# Designing a minibinder for a PepSY-like domain

The target, a beta-lactamase-inhibitor-like PepSY-like domain-containing protein from Segetibacter: MKKLLLAAFVVATFATTAFAEPTKVNYLALKNFAAEFKKASDVSWSTTGEFVKATFVADNQRMEAFYTLAGEKIGTSRGISIDELPLKAKRAFAKKYESYNVKESILFEGTDEDAYFIKAENDAEEVIVKVSEGGSVSVFKRNKK

The starting binder, a 91-residue miniprotein: DEKEIFKELLEKGLKALGLNKKDWELLIAEKFKEGDEYHYYFVLKKKGTDLAVIIETDEKGKVLYAMFFDLETGEILATYSDEKYKYYQNQ

Predicted starting complex, target first:
């Protein structure tokens, strides 16, 4: 359950899979979103069939909030630069992927876990790498070219 | 004009629930396709309070569902479902 939801989150955040407008928004997700993000603007909803996502602007930053199909909060994400990673995490990523071109970096703040996800590529492959708050590095997804 | 459609349907929904539009601030408005028609969703906050409402209407402004909740705590205070819509939703 938790691993599947995190996988769906990574796909949604990096926009590597087509999202559709939901056929119906979950009322509990909508309620929980409104209660937490009272000043959000430019709100839109989408789904992968595994979870629902709200894309919105708060504090002049575009963010995403993720909910299970039952309306329970999974977490939020926002774009960051690679330079915003904690030093230990940045060094751990660089040790393995210094030759890769970083395409996108996000901070995910979840109910169970905070993590950094980095999309990077070279001539042979594209990877999405999870870097934990403590600096542990693992491949979340890998696509050969 | 799609904005005019949202405005018209919200006014009909508020009237059907006995709510005065001048007392309520719109927070979210969204449209979803359900089968061969669109349904419209609105989240509003009563001005000067923490009372909020979610309203769902059909394309004619009939209220299909409403949920009143406390915006600060998230507590659900009351719900309303149209009898025909409640049956359809549970299938």
């Amino acid at each position: 359950m938790k691993k599947l939801l995190l996988a769906a989150f990574v796909v949604a955040t990096f926009a590597t899979t087509a999202f559709a407008e939901p056929t119906k928004v979950n009322y509990l997700a909508l309620k929980n979103f409104a209660a937490e993000f009272k000043k959000a603007s430019d709100v839109s909803w989408s789904t992968t069939g595994e979870f629902v996502k709200a894309t919105f602007v708060a504090d002049n930053q575009r963010m995403e909030a993720f909910y299970t199909l039952a309306g329970e909060k999974i977490g939020t994400s926002r774009g960051i630069s690679i330079d915003e990673l904690p030093l230990k995490a940045k060094r751990a990523f660089a040790k393995k992927y210094e030759s890769y071109n970083v395409k996108e970096s996000i901070l995910f703040e979840g109910t169970d876990e905070d993590a950094y996800f980095i999309k990077a590529e070279n001539d042979a492959e594209e990877v999405i790498v999870k870097v934990s708050e403590g600096g542990s590095v693992s491949v979340f997804k890998r696509n050969k070219k | 004009d799609e904005k005019e459609i949202f405005k018209e349907l919200l006014e009909k929904g508020l009237k059907a629930l006995g709510l005065n539009k001048k007392d309520w601030e719109l927070l979210i408005a969204e449209k979803f396709k359900e089968g061969d028609e669109y349904h419209y969703y609105f989240v509003l906050k009563k001005k000067g309070t923490d009372l909020a409402v979610i309203i769902e209407t059909d394309e004619k402004g009939k209220v299909l569902y409403a949920m009143f909740f406390d915006l600060e705590t998230g507590e659900i205070l009351a719900t309303y479902s149209d009898e025909k819509y409640k049956y359809y939703q549970n299938q």

The site centres on a target helix bearing Tyr27, Leu30, Lys31, Phe33 and Ala34. Around it lie loop residues Pro22 to Val25, Lys38 and Val43, and Trp45 on a strand. All structures and binding outcomes here come from computation, not experiment. Each mutant is made from, and compared with, the best design so far, called the template.

## The binder's sheet and the target helix

What does E56R do in the binder's third strand?

Result: Predicted binding is much weaker. Glu56 hydrogen-bonds to target Tyr27 and packs against it, whereas the mutant has no reliable pose. Arginine is longer and cannot accept a hydrogen bond from the tyrosine hydroxyl, which may explain the loss.

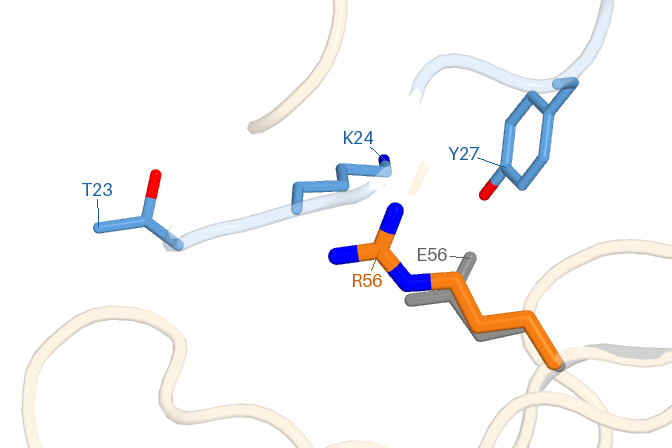
E56R laid onto the template's pose near target Lys24 and Tyr27, with the old side chain gray, the new one orange and target residues blue. In every panel, a dashed line is a polar contact in that particular model; some don't hold up in repeat predictions, and the text doesn't count them.

How do F32Y and Y41V, in the first and second strands, fare together?

Result: The pair is expected to enhance affinity and becomes the template. Tyr32 keeps the phenylalanine's packing on target Pro22, Thr23 and Lys24 but loses Val25 and Trp45. Tyr41 lay against target Lys24, Val25 and Tyr27, while Val41 only grazes Val25 and Leu30. Binder Glu56 also stops packing on Tyr27. These thinner contacts do not explain the gain.

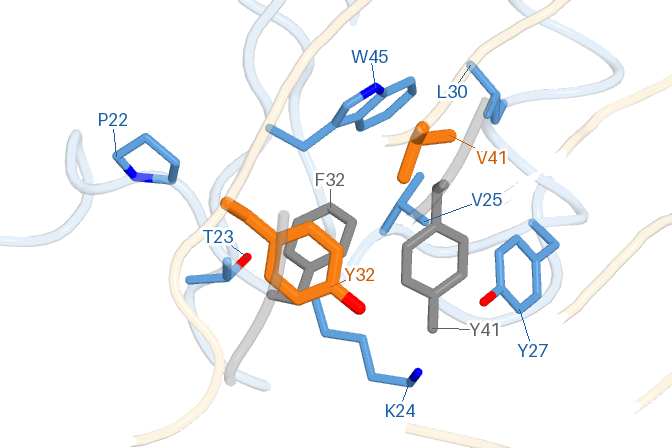
F32Y and Y41V with target Pro22 to Val25, Tyr27, Leu30 and Trp45.

What happens with I54M in the third strand plus Y85N in the second helix?

Result: The mutant is far inferior by the score, with no dependable placement on the target. In the template, Ile54 packs on target Leu30 and Lys31, and Tyr85 hydrogen-bonds to target Lys24. Methionine lacks isoleucine's strand-favoring branch and asparagine lacks tyrosine's reach, so either could be responsible.

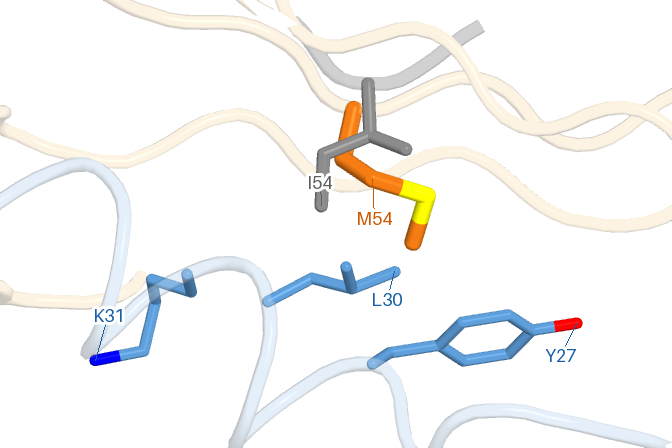
I54M beside target Tyr27, Leu30 and Lys31.

What about E56V with M67T, in the third and fourth strands?

Result: This combination is predicted to be very damaging, and its binding mode is uncertain. Valine cannot make Glu56's hydrogen bond to target Tyr27, and threonine may be too short to replace Met67 against target Lys31. Their effects cannot be separated.

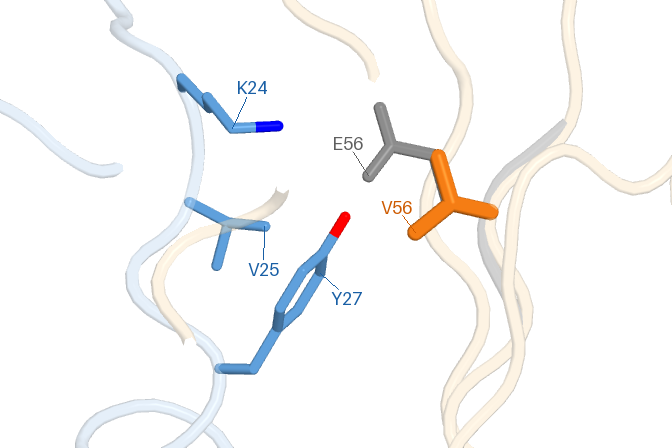
E56V laid onto the template's pose near target Lys24, Val25 and Tyr27.

## Around target Lys31

What follows from the loop edit G74K?

Result: It is expected to reduce affinity sharply. The backbone of Gly74 hydrogen-bonds to target Lys31, but the mutant finds no convincing pose. A long, positive side chain so near that lysine is plausibly repelled.

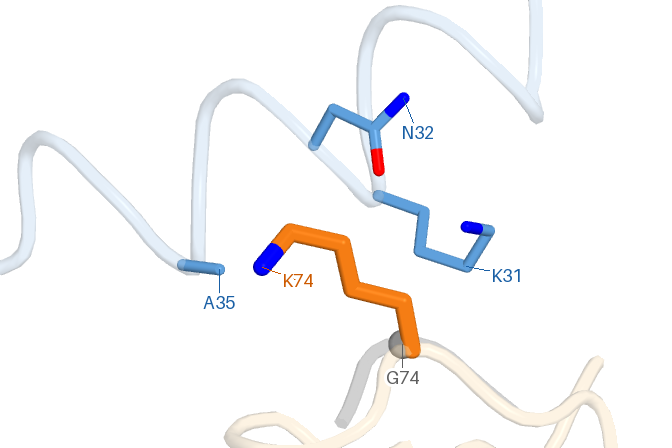
G74K laid onto the template's pose near target Lys31, Asn32 and Ala35.

How does M67W perform alongside G74D?

Result: Predicted binding falls steeply, leaving no trustworthy pose. Both original residues meet target Lys31, Met67 by packing and Gly74 through its backbone. A bulky tryptophan might crowd that lysine, although this mutant cannot assign the loss to one edit.

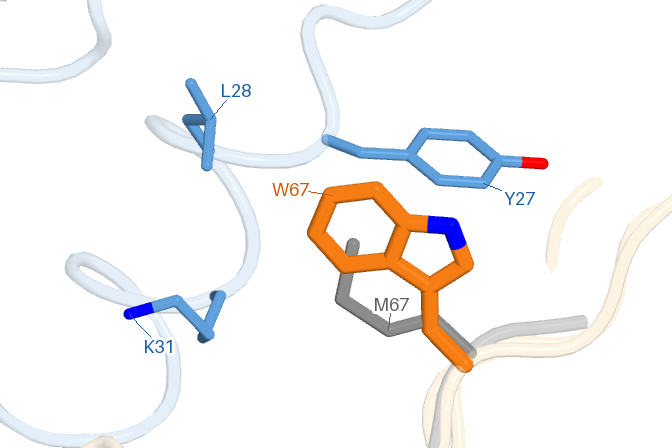
M67W beside target Tyr27, Leu28 and Lys31.

What do L27N in the first strand and F69Y in the fourth do?

Result: Predicted binding is weaker. Binder Leu27 brushes target Lys38 and Ala40, and Asn27 brushes only Lys38. Tyr69 packs on target Lys31 just as Phe69 does, while binder Tyr32 loses target Pro22. Both edits add polarity, which may be costly, but the contact changes are too small to settle the cause.

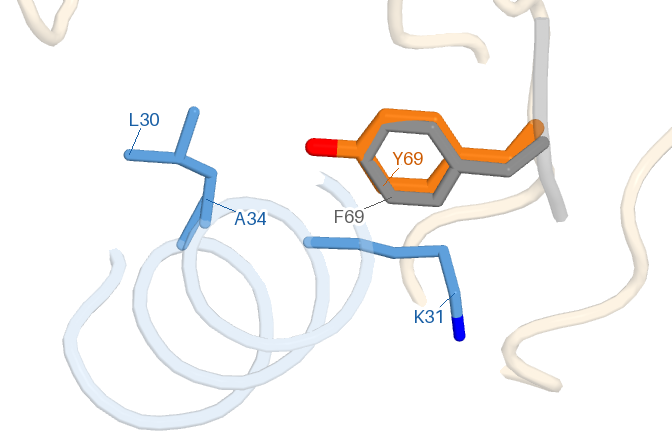
F69Y beside target Leu30, Lys31 and Ala34.

What is the effect of I54E alone?

Result: The edit is predicted to be severely damaging. Ile54 rests on target Leu30 and Lys31, and with glutamate the complex cannot be placed reliably. Despite the nearby lysine, this spot seems to need a nonpolar side chain, probably because burying a charge against leucine is expensive.

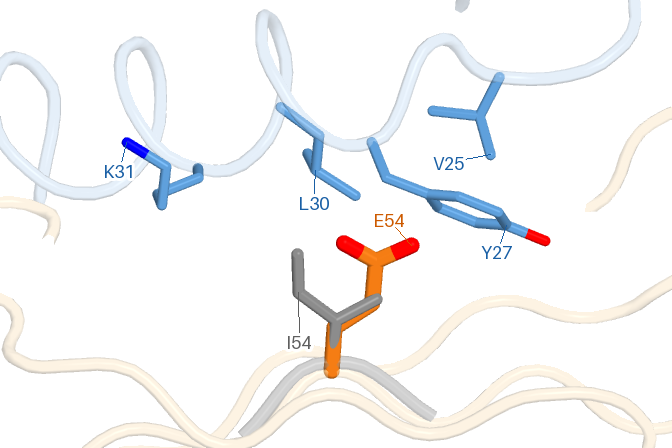
I54E laid onto the template's pose near target Tyr27, Leu30 and Lys31.

How do F69M and, in the second helix, Y88M fare?

Result: By the score, the mutant is greatly inferior, and its pose is unresolved. Phe69 packs on target Lys31, while Tyr88 has no lasting target contact. Losing a flat ring beside the lysine's carbon chain may matter, though the helix edit could instead unsettle the binder's fold.

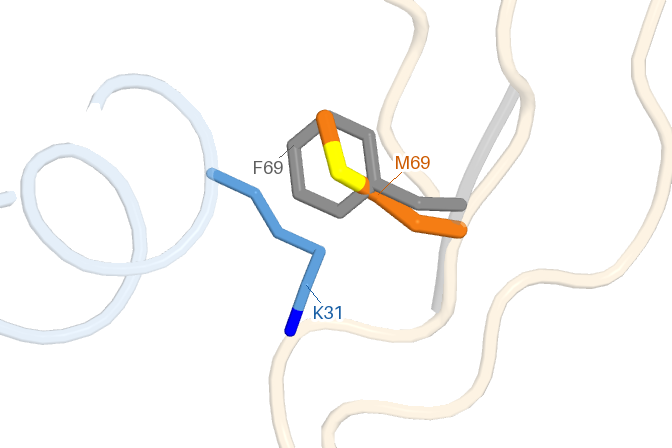
F69M beside target Lys31.

## The sheet, the second helix and the target's loops

What comes of K45Q in the binder's second strand?

Result: It is predicted to be advantageous and is carried into the template. Neither lysine nor glutamine here touches the target consistently, so contacts offer no explanation. Removing a positive charge might suit a lysine-rich site, but that is conjecture.

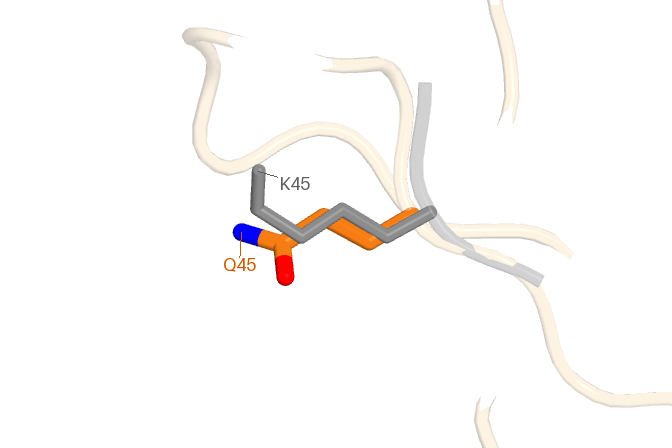
K45Q, with no target residue close enough to be drawn.

What about E34R in the first strand with Y65R in the fourth?

Result: Together they are expected to reduce affinity greatly, and no credible pose emerges. Glu34 only skims target Lys24, whereas Tyr65 packs on target Tyr27. The loss of that ring pairing, the added positive charge, or both may be to blame.

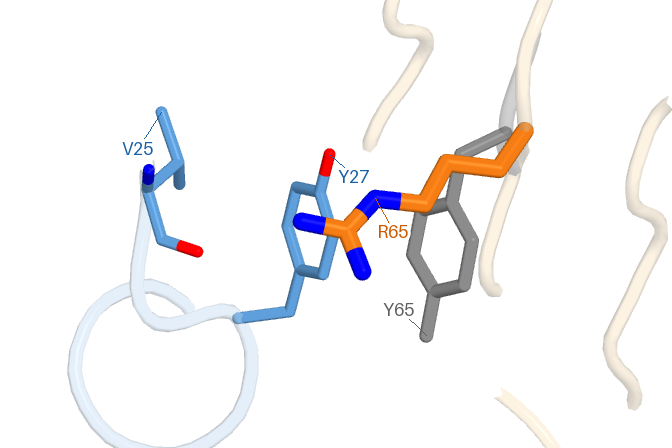
Y65R laid onto the template's pose near target Val25 and Tyr27.

What does E30L do in the first strand?

Result: Predicted binding is stronger, and the template takes this edit. Glu30 packs on target Trp45 and hydrogen-bonds to its backbone. Leucine gives up that bond but packs against target Leu30, Val43 and Trp45. Covering this hydrophobic patch appears to be worth more than the polar contact.

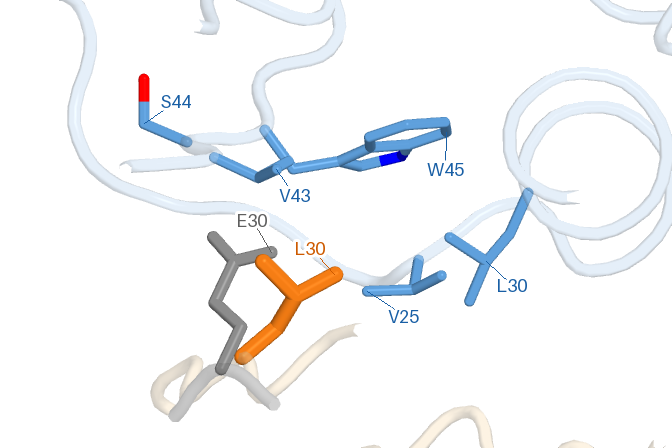
E30L among target Val25, Leu30, Val43 and Trp45.

What happens when Y32F restores the original residue?

Result: Predicted binding is essentially unchanged, so Tyr32 stays. Both rings now pack on target Pro22 through Val25, and the hydroxyl seems dispensable. This hints that Y41V drove the earlier paired gain, though the template has since changed.

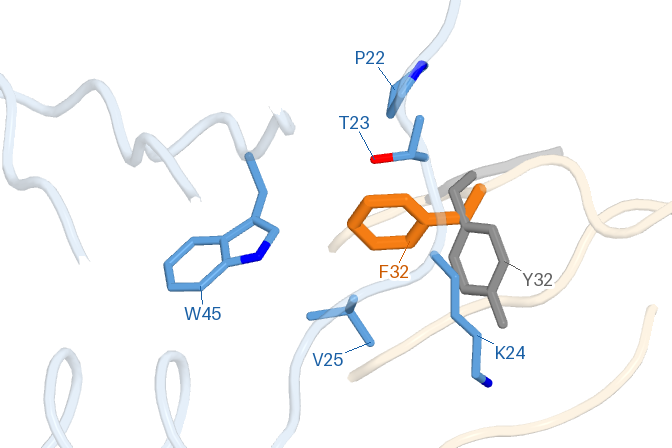
Y32F beside target Pro22 to Val25 and Trp45.

How does Y85H fare in the second helix?

Result: It is predicted to be tolerated, without gain, and is not kept. In this template Tyr85 hydrogen-bonds to target Lys24 and Tyr27, while histidine merely brushes Lys24. Those bonds evidently add little in the model.

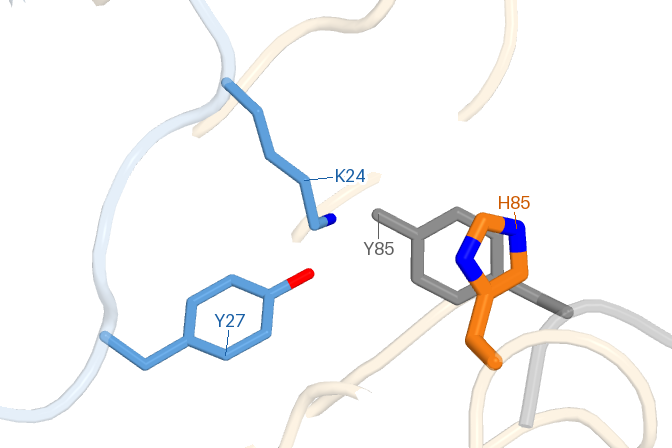
Y85H near target Lys24 and Tyr27.

What does E34W bring to the first strand?

Result: The mutant scores about level with the template, which stands. Tryptophan packs on target Lys24, where glutamate makes only glancing contact. Extra packing on a flexible loop lysine may simply be worth little.

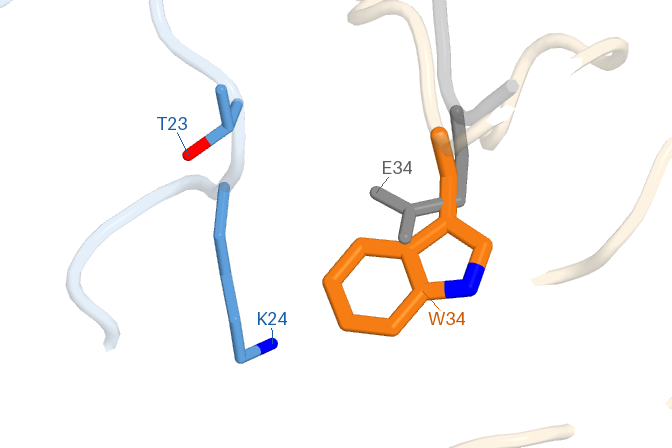
E34W beside target Thr23 and Lys24.

## Toward target Phe33, Ala34 and Lys38

How do I28F in the first strand and the loop edit E72D perform?

Result: The mutant is superior by the score and becomes the template. Ile28 packs on target Phe33 and Val43, and the larger Phe28 adds target Leu30, Ala34 and Trp45. Asp72, like the glutamate it replaces, only grazes target Lys38. Nearby packing shifts: binder Leu30 gains target Val25 as binder Tyr32 and Val41 lose it, binder Ile54 gains target Tyr27, and binder Val43 loses target Leu30. Better filling of the hydrophobic patch is the likely reason, although I28F is not tested alone.

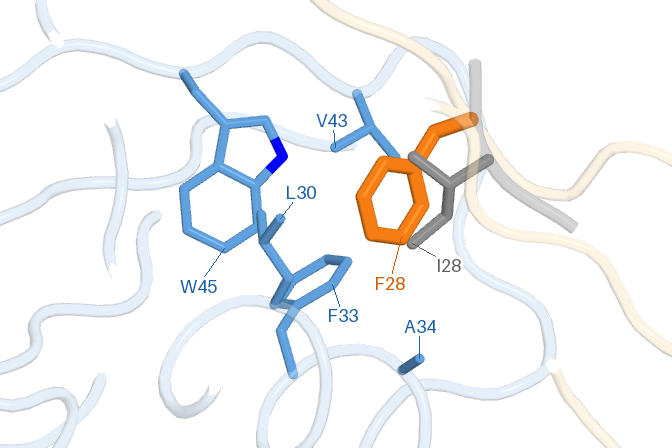
I28F among target Leu30, Phe33, Ala34, Val43 and Trp45.

What is the effect of G74A?

Result: Expected affinity hardly moves, and glycine is retained. Alanine preserves the backbone hydrogen bond to target Lys31, so the loop apparently has room for a small side chain.

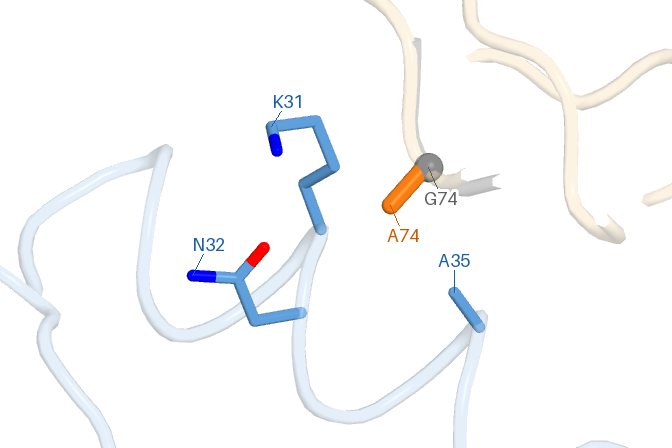
G74A near target Lys31, Asn32 and Ala35.

What about L71V with G74D in the same loop?

Result: The pair is predicted to be neutral and is not adopted. Val71 keeps Leu71's packing on target Lys38 and adds a backbone hydrogen bond to it, but loses target Ala34. Asp74 keeps the backbone bond to target Lys31, adds a salt bridge with it, and packs on target Asn32 and Ala35. Gains and losses may cancel. Aspartate's acceptability here points to M67W as the trouble in the earlier pairing, albeit on a different template.

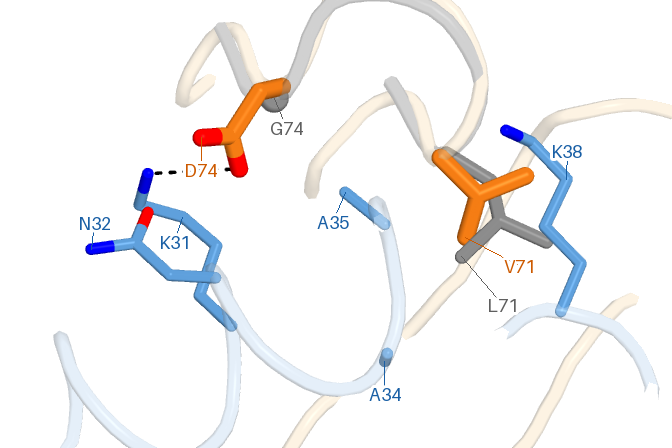
L71V and G74D with target Lys31, Asn32, Ala34, Ala35 and Lys38.

## The whole interface

The best design carries I28F, E30L, F32Y, Y41V, K45Q and E72D. Its predicted binding is far stronger than the starting binder's, and its interface is modelled with confidence.

Its sequence is: DEKEIFKELLEKGLKALGLNKKDWELLFALKYKEGDEYHYVFVLQKKGTDLAVIIETDEKGKVLYAMFFDLDTGEILATYSDEKYKYYQNQ

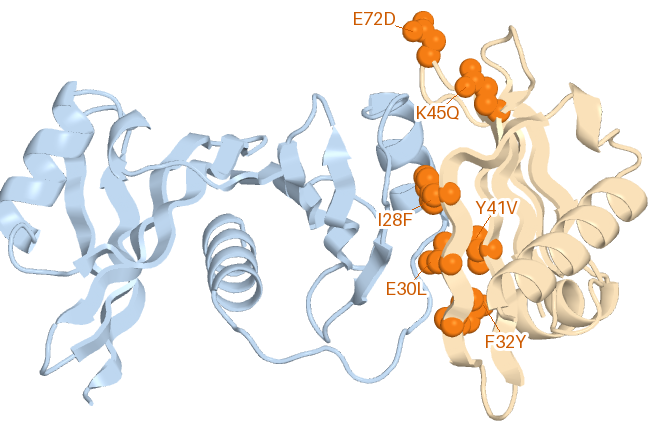
The final complex, with the target pale blue, the binder pale orange and side chains that differ from the start as orange spheres.

The predictions favor hydrophobic cover for the patch formed by target Leu30, Phe33, Val43 and Trp45, supplied by binder Phe28 and Leu30. Either tyrosine or phenylalanine at binder position 32 suits target Pro22 to Lys24.

On the target helix, they favor nonpolar Ile54 against Tyr27, Leu30 and Lys31, and Glu56 as a hydrogen-bond partner for Tyr27. Binder Tyr65 packs on that same tyrosine, while Met67, Phe69 and Ile76 pack on target Lys31. Positions 65, 67 and 69 look worth preserving, though they were changed only in pairs with other edits. Binder position 74 bonds to Lys31 through its backbone and accepts glycine, alanine or, alongside L71V, aspartate.

The clearest things to avoid, by these predictions, are a negative charge at binder position 54 and a positive one at 56 or 74. Adding or removing contacts with target Lys24 from positions 34 and 85 makes little computed difference.